The target is a DUF5659 domain-containing protein from Katanobacteria.

Target sequence: MRDTNKKYETQNLNLAGALHTKGCTLIDFTKNPDSKITFIFDHYVDCKEYEKQWLLNTLEVKAFEYSQSLKLMKGVLYGDR

Starting antibody Fv, numbered sequentially along each chain: VH: EVQLVESGGGLVQPGGSLRLSCAASEFTLSDYRMSWVRQAPGKGLEWVSVIFPSGNTFYADSVKGRFTISRDSSKNTLYLQMNSLRAEDTAVYYCARREYGAALDYWGQGTLVTVSS VL: DIQMTQPPSPLFASVGDRVTITCRASQSINKRLAWYQQKPGKAPKLLIYKASTLQSGVPSRFSGSGSETEFTLTISSLQPDDFATYYCQQVFMPVLTFGQGTKVEIK

A model of the two together, with the target as the first chain:
């Protein structure tokens, strides 16, 4: 298993916004049969560490940057145009 | 070494159509976000379109509804179908690869599209 | 939506000068900024990504700074090979946008 090439996936919109704010790269997304979006990130090891901080309620982000990252995750990534 | 080679440019009348191709070598094209970027003579760079590994696409407002980005994984080739061409679409068109963490790290040599009466 | 503004071209400089090129984003882009160099008749070449990270093979005289809306590309000692046009690009949104470019010309 190649950990350096492993991609991090989440359906948690708010976590995805936080990962994007922390510098993780959103490299793709897919729409699941239940209409939920799976967000796909690079930087698997960093994403797992931020997920841990999220679950422990210790993850910190700048509010404006988070709001912009959330808008991106919510807005169907401008592909709705 | 990674290579991108564009082709299919030429002279076309306003309202016409043209399909550009970008052949990729030394990497699997469908594993990367691939973009088209254009540059009008004497002008700056303008991003045109991107296709994601999943097949999701995005377009600049100036080309939305007229241009279609696509790929053929069996030929490792990216395409740009350009319809309803206008004089302002005259430009050199580059294909470019976006690496996971940032920016357009490999570019082709470009192919010239001239839209003129 | 995100507009990238570079100062008017050209910027005149001599070999050995410290050259600073600025780029302003219309909103915070959280360091998602790239710099490219382009010479006439050639495709752009990536210099810097994530505002301050040098691409492999780029000379160390190039550096980048900025984090929110104001970004700079600095060439610490201009070399003959550095006369070119420089573009910034936001890579925050999937709809990418470039600045209009800054041409560095010999004084």
């Amino acid at each position: 298993m190649r950990d350096t090439n492993k991609k991090y996936e989440t359906q948690n919109l708010n976590l995805a916004g936080a990962l994007h704010t922390k510098g993780c790269t959103l490299i793709d997304f897919t729409k699941n049969p239940d209409s939920k979006i799976t967000f796909i990130f690079d930087h698997y090891v960093d994403c797992k560490e931020y997920e841990k901080q999220w679950l422990l309620n210790t993850l910190e982000v700048k509010a404006f940057e988070y709001s912009q990252s959330l808008k991106l995750m919510k807005g169907v990534l401008y592909g709705d145009r | 070494e990674v290579q991108l080679v564009e082709s299919g440019g030429g002279l076309v009348q306003p309202g016409g159509s043209l399909r550009l191709s970008c052949a990729a070598s030394e990497f699997t094209l469908s594993d990367y976000r691939m973009s088209w970027v254009r540059q009008a003579p004497g002008k700056g760079l303008e991003w045109v379109s991107v296709i994601f590994p999943s097949g999701n696409t995005f377009y600049a407002d100036s080309v939305k509804g007229r241009f279609t980005i696509s790929r053929d994984s069996s030929k490792n080739t990216l395409y740009l179908q350009m319809n309803s061409l206008r004089a302002e679409d005259t430009a050199v068109y580059y294909c470019a690869r976006r690496e996971y963490g940032a920016a357009l790290d490999y570019w082709g040599q470009g192919t010239l599209v001239t839209v003129s009466s | 939506d995100i507009q990238m503004t570079q100062p008017p071209s050209p910027l005149f400089a001599s070999v050995g000068d410290r050259v600073t090129i600025t780029c302003r984003a219309s909103q915070s882009i959280n360091k998602r900024l790239a710099w490219y160099q382009q010479k006439p008749g050639k495709a752009p070449k990536l210099l810097i990504y994530k505002a301050s990270t040098l691409q492999s093979g780029v000379p160390s005289r190039f550096s980048g700074s900025g984090s929110e809306t104001e970004f700079t590309l600095t060439i610490s000692s201009l070399q003959p090979d550095d006369f070119a046009t420089y573009y910034c690009q936001q890579v925050f949104m999937p709809v990418l946008t470039f600045g209009q470019g800054t041409k560095v010309e010999i004084k």

Every structure and outcome here is a computational prediction, and none comes from an assay.

## Step 1: VL 95

If VL Val95 to Lys were the only difference from the starting design, our baseline, would predicted binding remain the same?

Result: Yes, about the same. Neither side chain at this CDR-L3 position makes steady contact with the target, so the charge probably has little to act on. The baseline stays.

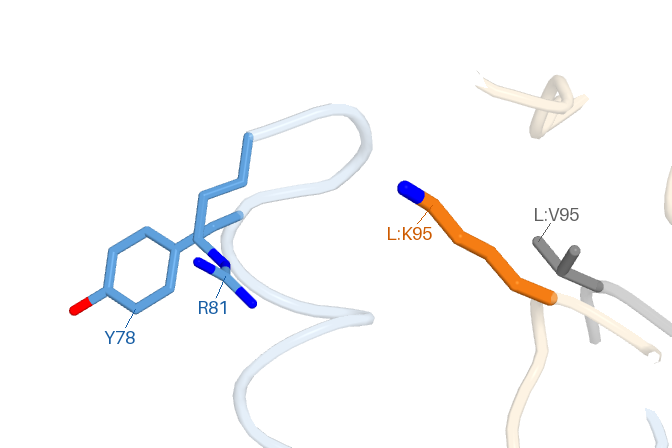
VL Val95 to Lys near target Tyr78 and Arg81, with the old side chain gray, the new one orange and target residues blue. These views use one predicted model apiece and draw its polar contacts as dashes; the text follows the consensus of the predictions, so the two can differ.

## Step 2: VL 30

Would VL Asn30 to Tyr be considered an affinity-maturing change?

Result: No, predicted affinity erodes sharply. In CDR-L1, Asn30 hydrogen-bonds to the backbone of target Thr21 and rests against Glu65, both in helices. The variant has no reliable docking, perhaps because the larger ring is awkward to fit without rearrangement. Asn stays.

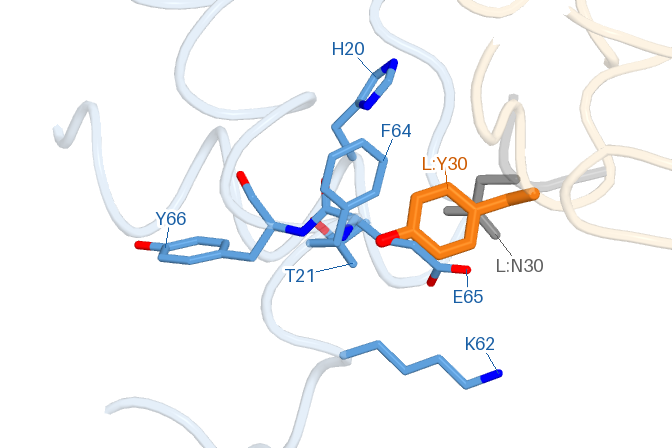
VL Asn30 to Tyr, overlaid on the baseline pose near target Thr21 and Glu65.

## Step 3: VH 53 and 104, VL 94

Is the variant with VH Pro53 to Lys, VH Leu104 to Phe and VL Pro94 to Leu predicted to bind more strongly?

Result: Yes, it appears to, and it becomes the baseline. VH Lys53 and VL Leu94 only graze target Asp28 and Leu72, where the prolines packed, and VH 104 has no steady contact either way. The gains are next door: VH Phe52 reaches target Phe29, and VL Met93 reaches Gln68 and Lys71. Replacing the rigid prolines may let the loops settle, but no edit can be credited alone.

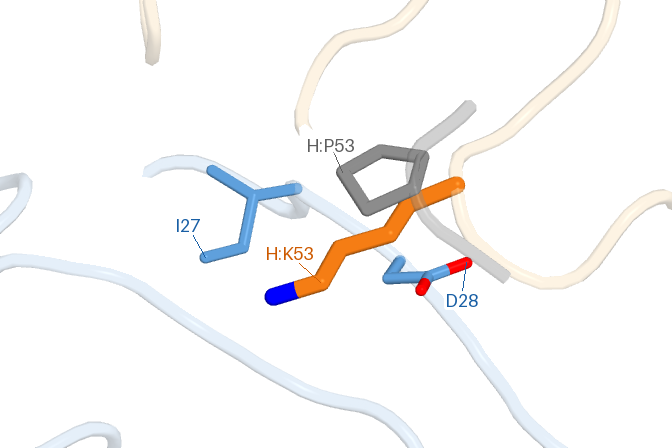
VH Pro53 to Lys beside target Ile27 and Asp28.

## Step 4: VL 95

If VL Val95 to Lys were the only difference from this new baseline, would binding remain the same?

Result: Yes, the prediction hardly moves. The position still has no steady target contact, and Val stays.

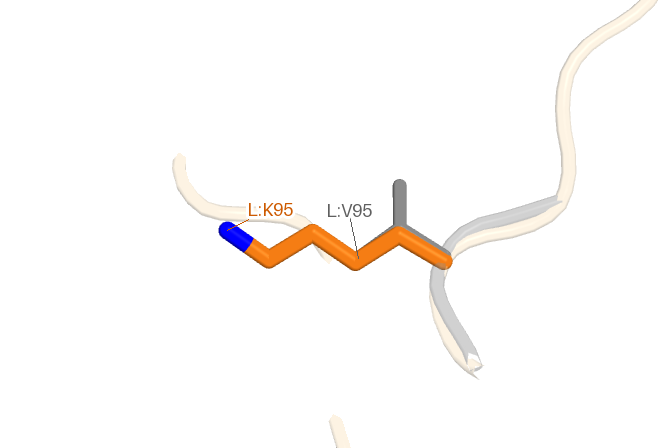
VL Val95 to Lys, with no target residue close enough to draw.

## Step 5: VH 52 and 100, VL 95

Would VH Phe52 to Leu, VH Tyr100 to Asp and VL Val95 to Lys together mature affinity?

Result: No, predicted affinity erodes, and the edits are dropped. In CDR-H2, Phe52 covers the target strand from Ile27 to Phe29, while Leu reaches only Asp28. In CDR-H3, Asp100 trades packing on target Arg2, Ile27 and Asp42 for a salt bridge to Lys7. VL 95 still makes no steady contact. The pose shifts, and VH Arg33 loses its hydrogen bond to the target's Leu26 backbone. The salt bridge apparently cannot cover the losses.

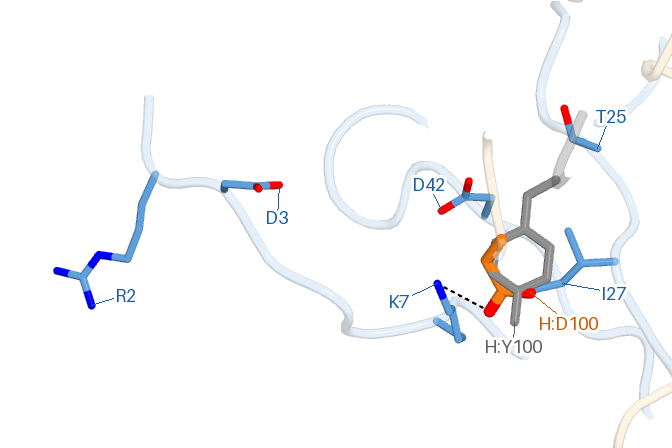
VH Tyr100 to Asp among target Arg2, Lys7, Ile27 and Asp42.

## Step 6: VH 32 and 58, VL 30

Is the variant with VH Tyr32 to Leu, VH Phe58 to Gly and VL Asn30 to Tyr predicted to bind more strongly?

Result: No, it appears weaker, so the baseline holds. In a shifted pose, VL Tyr30 does fit, hydrogen-bonding to target Glu65 and the Thr21 backbone. But VH Gly58 has no side chain to replace the ring that lay on target Phe29 and Gly79, a plausible cost. VH 32 has no steady contact before or after.

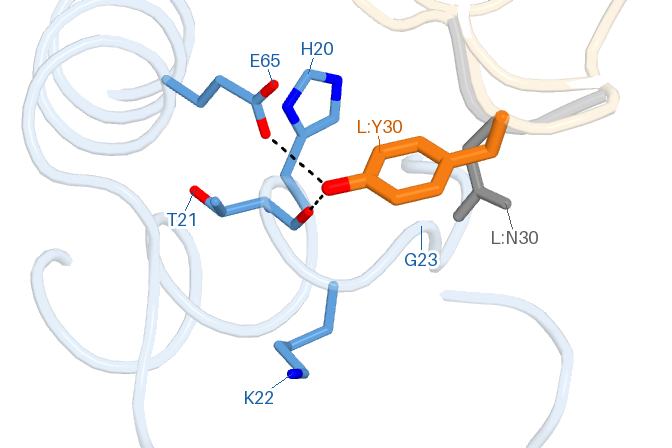
VL Asn30 to Tyr near target Thr21, Lys22, Gly23 and Glu65, with the old binder overlaid on the new pose.

## Step 7: VH 52

If VH Phe52 to Leu were the only difference from the baseline, would binding remain the same?

Result: No, it is predicted to fall steeply. Leu keeps target Asp28 but loses Ile27 and Phe29. VH Arg33 also lets go of target Leu26, and VL Gln27 of Phe64 and Gln68. In this baseline, the broad ring seems to steady both chains, and it stays.

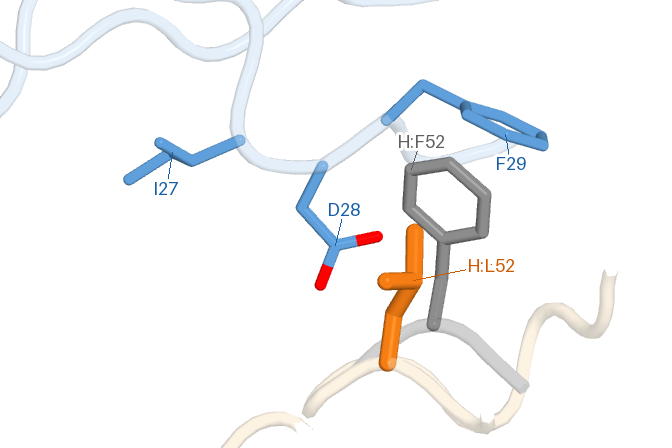
VH Phe52 to Leu against target Ile27, Asp28 and Phe29.

## Step 8: VH 54 and 101, VL 32 and 92

Would VH Ser54 to Lys, VH Gly101 to Asn, VL Arg32 to Thr and VL Phe92 to His mature affinity?

Result: No, predicted affinity erodes badly, and none is kept. In the baseline, VH Ser54 hydrogen-bonds to target Asp28 and the Phe29 backbone, VL Arg32 and Phe92 both hold target His20, and VH Gly101 has no steady contact. Disturbing both patches at once may be why no convincing pose emerges.

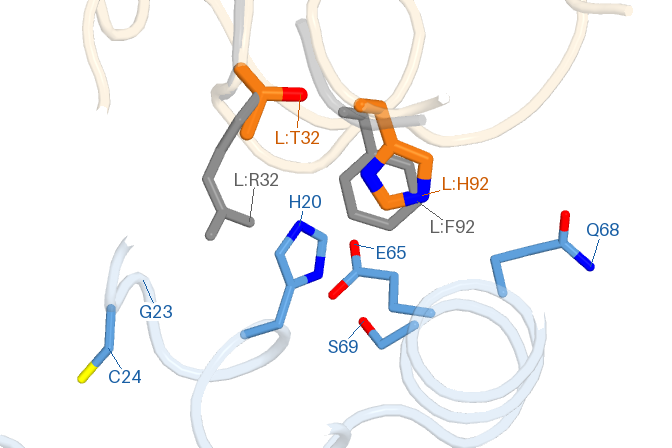
VL Phe92 to His and VL Arg32 to Thr, overlaid on the baseline pose near target His20, Cys24 and Gln68.

## Step 9: VH 52, 57 and 100, VL 92

Is the variant with VH Phe52 to His, VH Thr57 to Asp, VH Tyr100 to Phe and VL Phe92 to Leu predicted to bind more strongly?

Result: No, it appears far weaker and is set aside. Apart from VH Thr57, every replaced residue packs on the target. Losing VH Phe52 is a suspect after step 7, but without a trustworthy pose the cause stays open.

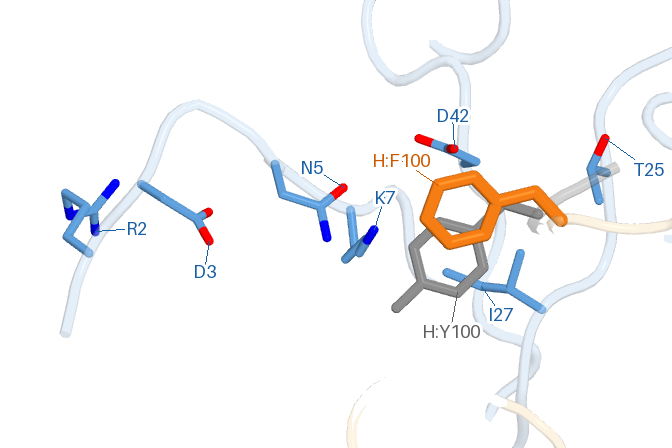
VH Tyr100 to Phe near target Arg2, Ile27 and Asp42.

## Step 10: VH 100

If VH Tyr100 to Met were the only difference from the baseline, would binding remain the same?

Result: Yes, it is predicted to stay about level. Met gives up the packing on target Arg2, Ile27 and Asp42, which suggests those contacts contribute little. The baseline keeps Tyr.

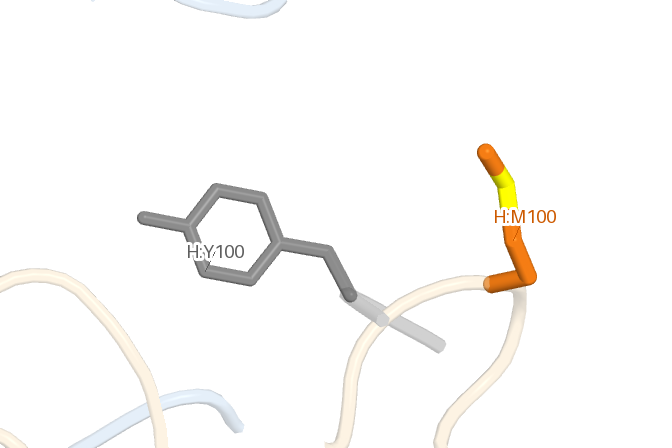
VH Tyr100 to Met, with the old binder overlaid on the new pose and no target residue close enough to draw.

## Step 11: VH 52

Would VH Phe52 to Ile be considered an affinity-maturing change?

Result: No, predicted affinity drops sharply, and the variant cannot be placed reliably. Like Leu, Ile is hydrophobic but probably lacks the breadth to span target Ile27 to Phe29 in this baseline. Phe stays.

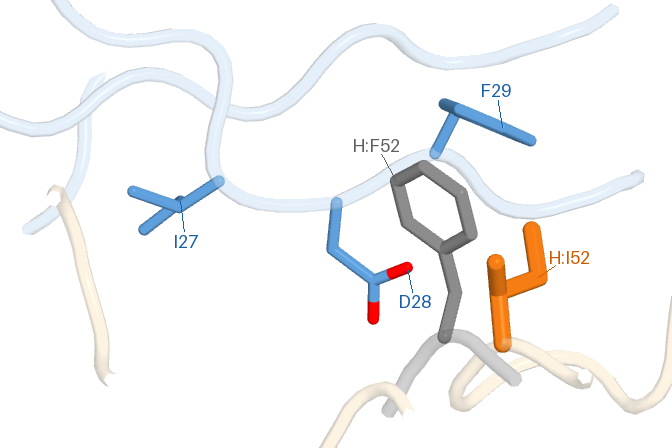
VH Phe52 to Ile beside target Ile27, Asp28 and Phe29.

## Step 12: VH 53 and 58, VL 27 and 50

Is the variant with VH Lys53 to Asn, VH Phe58 to Thr, VL Gln27 to Leu and VL Lys50 to Leu predicted to bind more strongly?

Result: No, it appears much weaker and is discarded. VH Thr58 leaves target Phe29 and only brushes Arg81. VL Leu27 loses the packing on target Phe64 and cannot repeat Gln's hydrogen bond to Gln68. VH 53 still skims target Asp28, and VL Leu50's new contact with Met1 seems poor compensation.

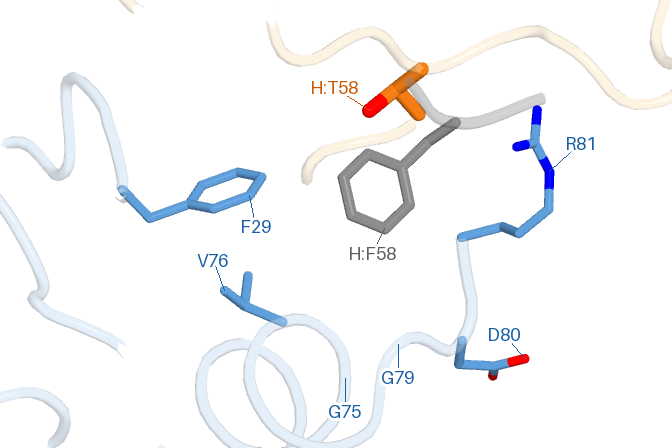
VH Phe58 to Thr near target Phe29, Gly79 and Arg81.

## Step 13: VH 58, VL 30, 50 and 94

If VH Phe58 to Tyr, VL Asn30 to His, VL Lys50 to Val and VL Leu94 to Arg were the only differences, would binding remain the same?

Result: No, a large decrease is predicted, so the baseline stands. No dependable pose is available to explain it. The edits do put polar groups beside hydrophobic target Phe29 and Leu72, and replace VL Asn30, the partner of the target's Thr21 backbone.

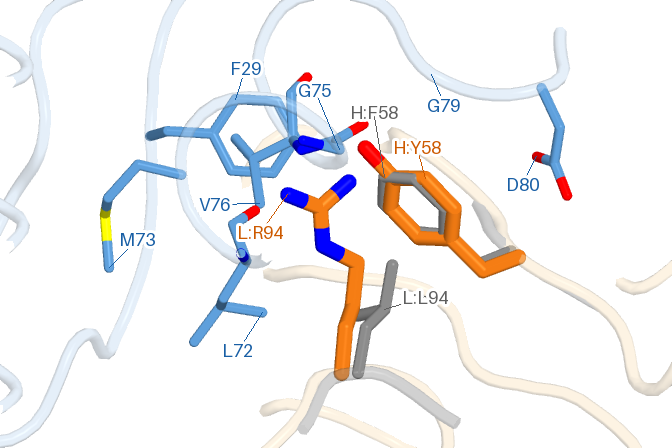
VH Phe58 to Tyr and VL Leu94 to Arg, overlaid on the baseline pose near target Phe29 and Leu72.

## Step 14: VH 32 and 99, VL 30

Would VH Tyr32 to His, VH Glu99 to Gln and VL Asn30 to Arg mature affinity?

Result: No, predicted affinity erodes heavily, and all are dropped. Neutral VH Gln99 loses the salt bridge to target Arg2. The long VL Arg30 leaves target Thr21 to hydrogen-bond with Ser69 and the Glu65 backbone. Either change could be costly, while VH 32 remains without steady contact.

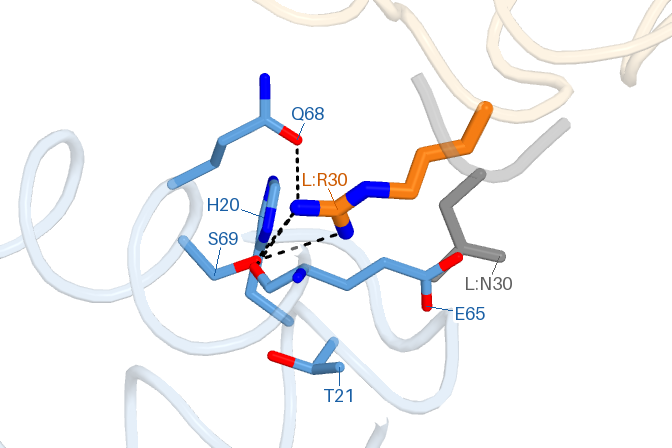
VL Asn30 to Arg among target Thr21, Glu65 and Ser69.

## Step 15: VH 52 and 100, VL 32 and 92

Is the variant with VH Phe52 to Leu, VH Tyr100 to Asp, VL Arg32 to Asn and VL Phe92 to His predicted to bind more strongly?

Result: Yes, it appears stronger and becomes the baseline. As in step 5, VH Leu52 packs only on target Asp28, VH Asp100 pairs with Lys7, and the pose shifts. Now the shorter VL Asn32 bonds to the target's Gly23 backbone instead of His20 and Cys24, while VL His92 keeps hold of His20. VH Lys53 and Gly101 gain backbone hydrogen bonds to target Asp28 and Asp42, though VH Arg33 loses Leu26.

The VL edits may let the antibody settle into a position that suits Leu52, so an edit that hurts alone can belong to a better combination.

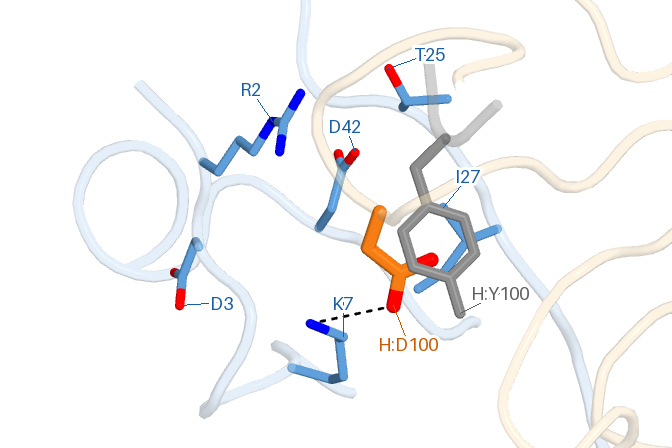
VH Tyr100 to Asp near target Lys7, Ile27 and Asp42.

## Step 16: VH 58 and 101, VL 49

If VH Phe58 to Asp, VH Gly101 to Ala and VL Tyr49 to Gly were the only differences from the new baseline, would binding remain the same?

Result: No, it is predicted to decrease, and the edits are left behind. VH Asp58 loses target Phe29 and forms no salt bridge with nearby Arg81. VH Ala101 packs on target Thr25 but gives up the backbone bond to Asp42. Both losses may matter. Framework VL 49 has no steady contact, though it could support the loops.

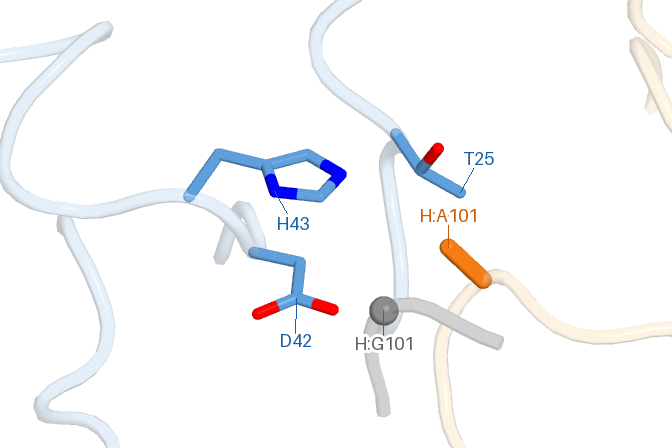
VH Gly101 to Ala near target Thr25, Asp42 and His43.

## Step 17: VH 56, 98 and 99, VL 53

Would VH Asn56 to Asp, VH Arg98 to Tyr, VH Glu99 to Tyr and VL Thr53 to Val mature affinity?

Result: No, predicted affinity erodes severely, with no credible pose, and the baseline holds. VH Asn56 hydrogen-bonds to target Asp28, Arg81 and the Phe29 backbone. Asp lacks its donor group and could repel Asp28. VH Glu99's salt bridge to target Arg2 is also removed, while the other edited positions have little or no contact.

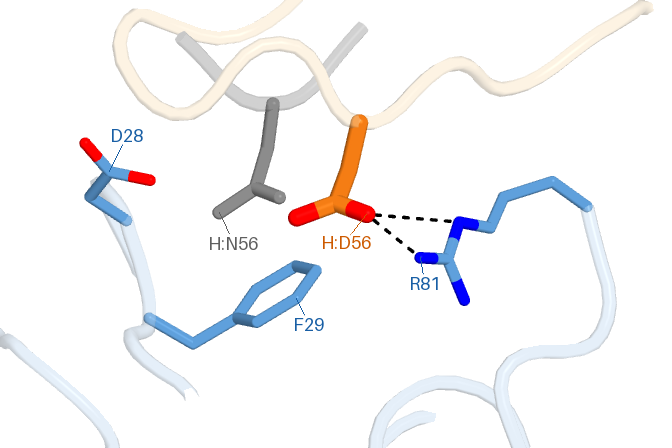
VH Asn56 to Asp beside target Asp28, Phe29 and Arg81.

## Step 18: VH 33

Is the VH Arg33 to Ile variant predicted to bind more strongly?

Result: Yes, it appears to, and the edit is kept. Since step 15, this CDR-H1 Arg has only packed on target Ile27, and Ile probably does that job without the cost of burying a charge. VH Asp100 now reaches target Ile27 too, despite nearing the like-charged Asp42, and VL Asn30 regains the Thr21 backbone.

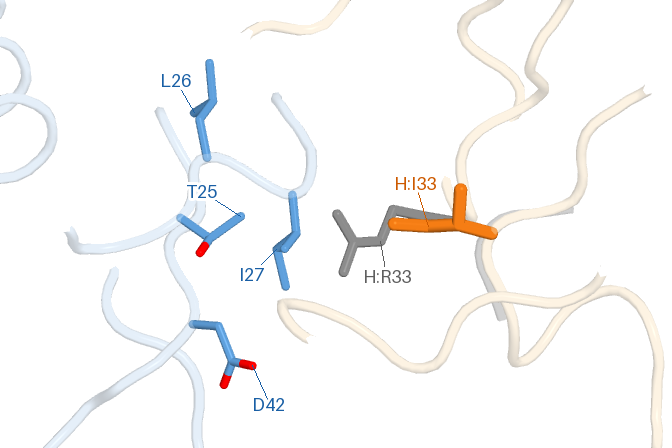
VH Arg33 to Ile near target Leu26 and Ile27.

## What this target wants

The best design combines steps 3, 15 and 18 and is predicted to bind far better than the start.

Final sequence: VH: EVQLVESGGGLVQPGGSLRLSCAASEFTLSDYIMSWVRQAPGKGLEWVSVILKSGNTFYADSVKGRFTISRDSSKNTLYLQMNSLRAEDTAVYYCARREDGAAFDYWGQGTLVTVSS VL: DIQMTQPPSPLFASVGDRVTITCRASQSINKNLAWYQQKPGKAPKLLIYKASTLQSGVPSRFSGSGSETEFTLTISSLQPDDFATYYCQQVHMLVLTFGQGTKVEIK

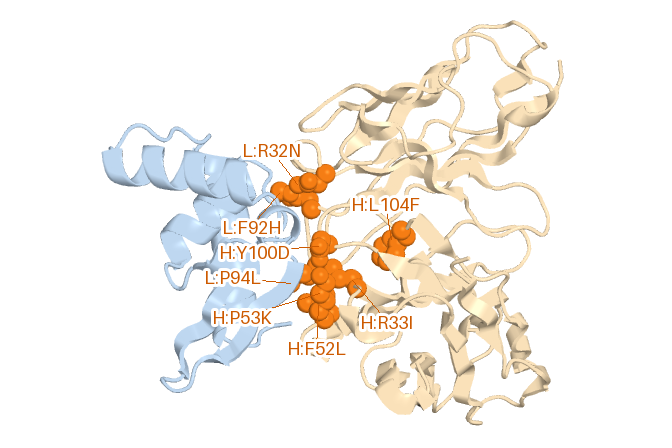
The final complex, with the target pale blue, the binder pale orange and side chains that differ from the start as orange spheres.

Along the target's Ile27 to Phe29 strand, the predictions favor hydrophobic packing alongside small hydrogen-bonding side chains. VH Ile33 meets Ile27, VH Phe58 covers Phe29, and VH Ser54 and Asn56 bond to Asp28. VH 52 prefers Phe in the earlier pose, and Leu succeeds only with the other step 15 edits.

At the target's loops, the favored design pairs an acidic VH 100 with Lys7 and keeps VH Gly101 for its backbone bond to Asp42. On the helices, it places polar VL Asn30 at Thr21, VL His92 at His20, and hydrophobic VL Met93 and Leu94 on Leu72.

The predictions argue against enlarging VL 30 or shrinking VH 52 on its own. Replacing VH Ser54, Asn56, Phe58 or Glu99 also looks risky, although those edits are only seen in groups. Adding a positive charge at VL 95 brings no predicted gain.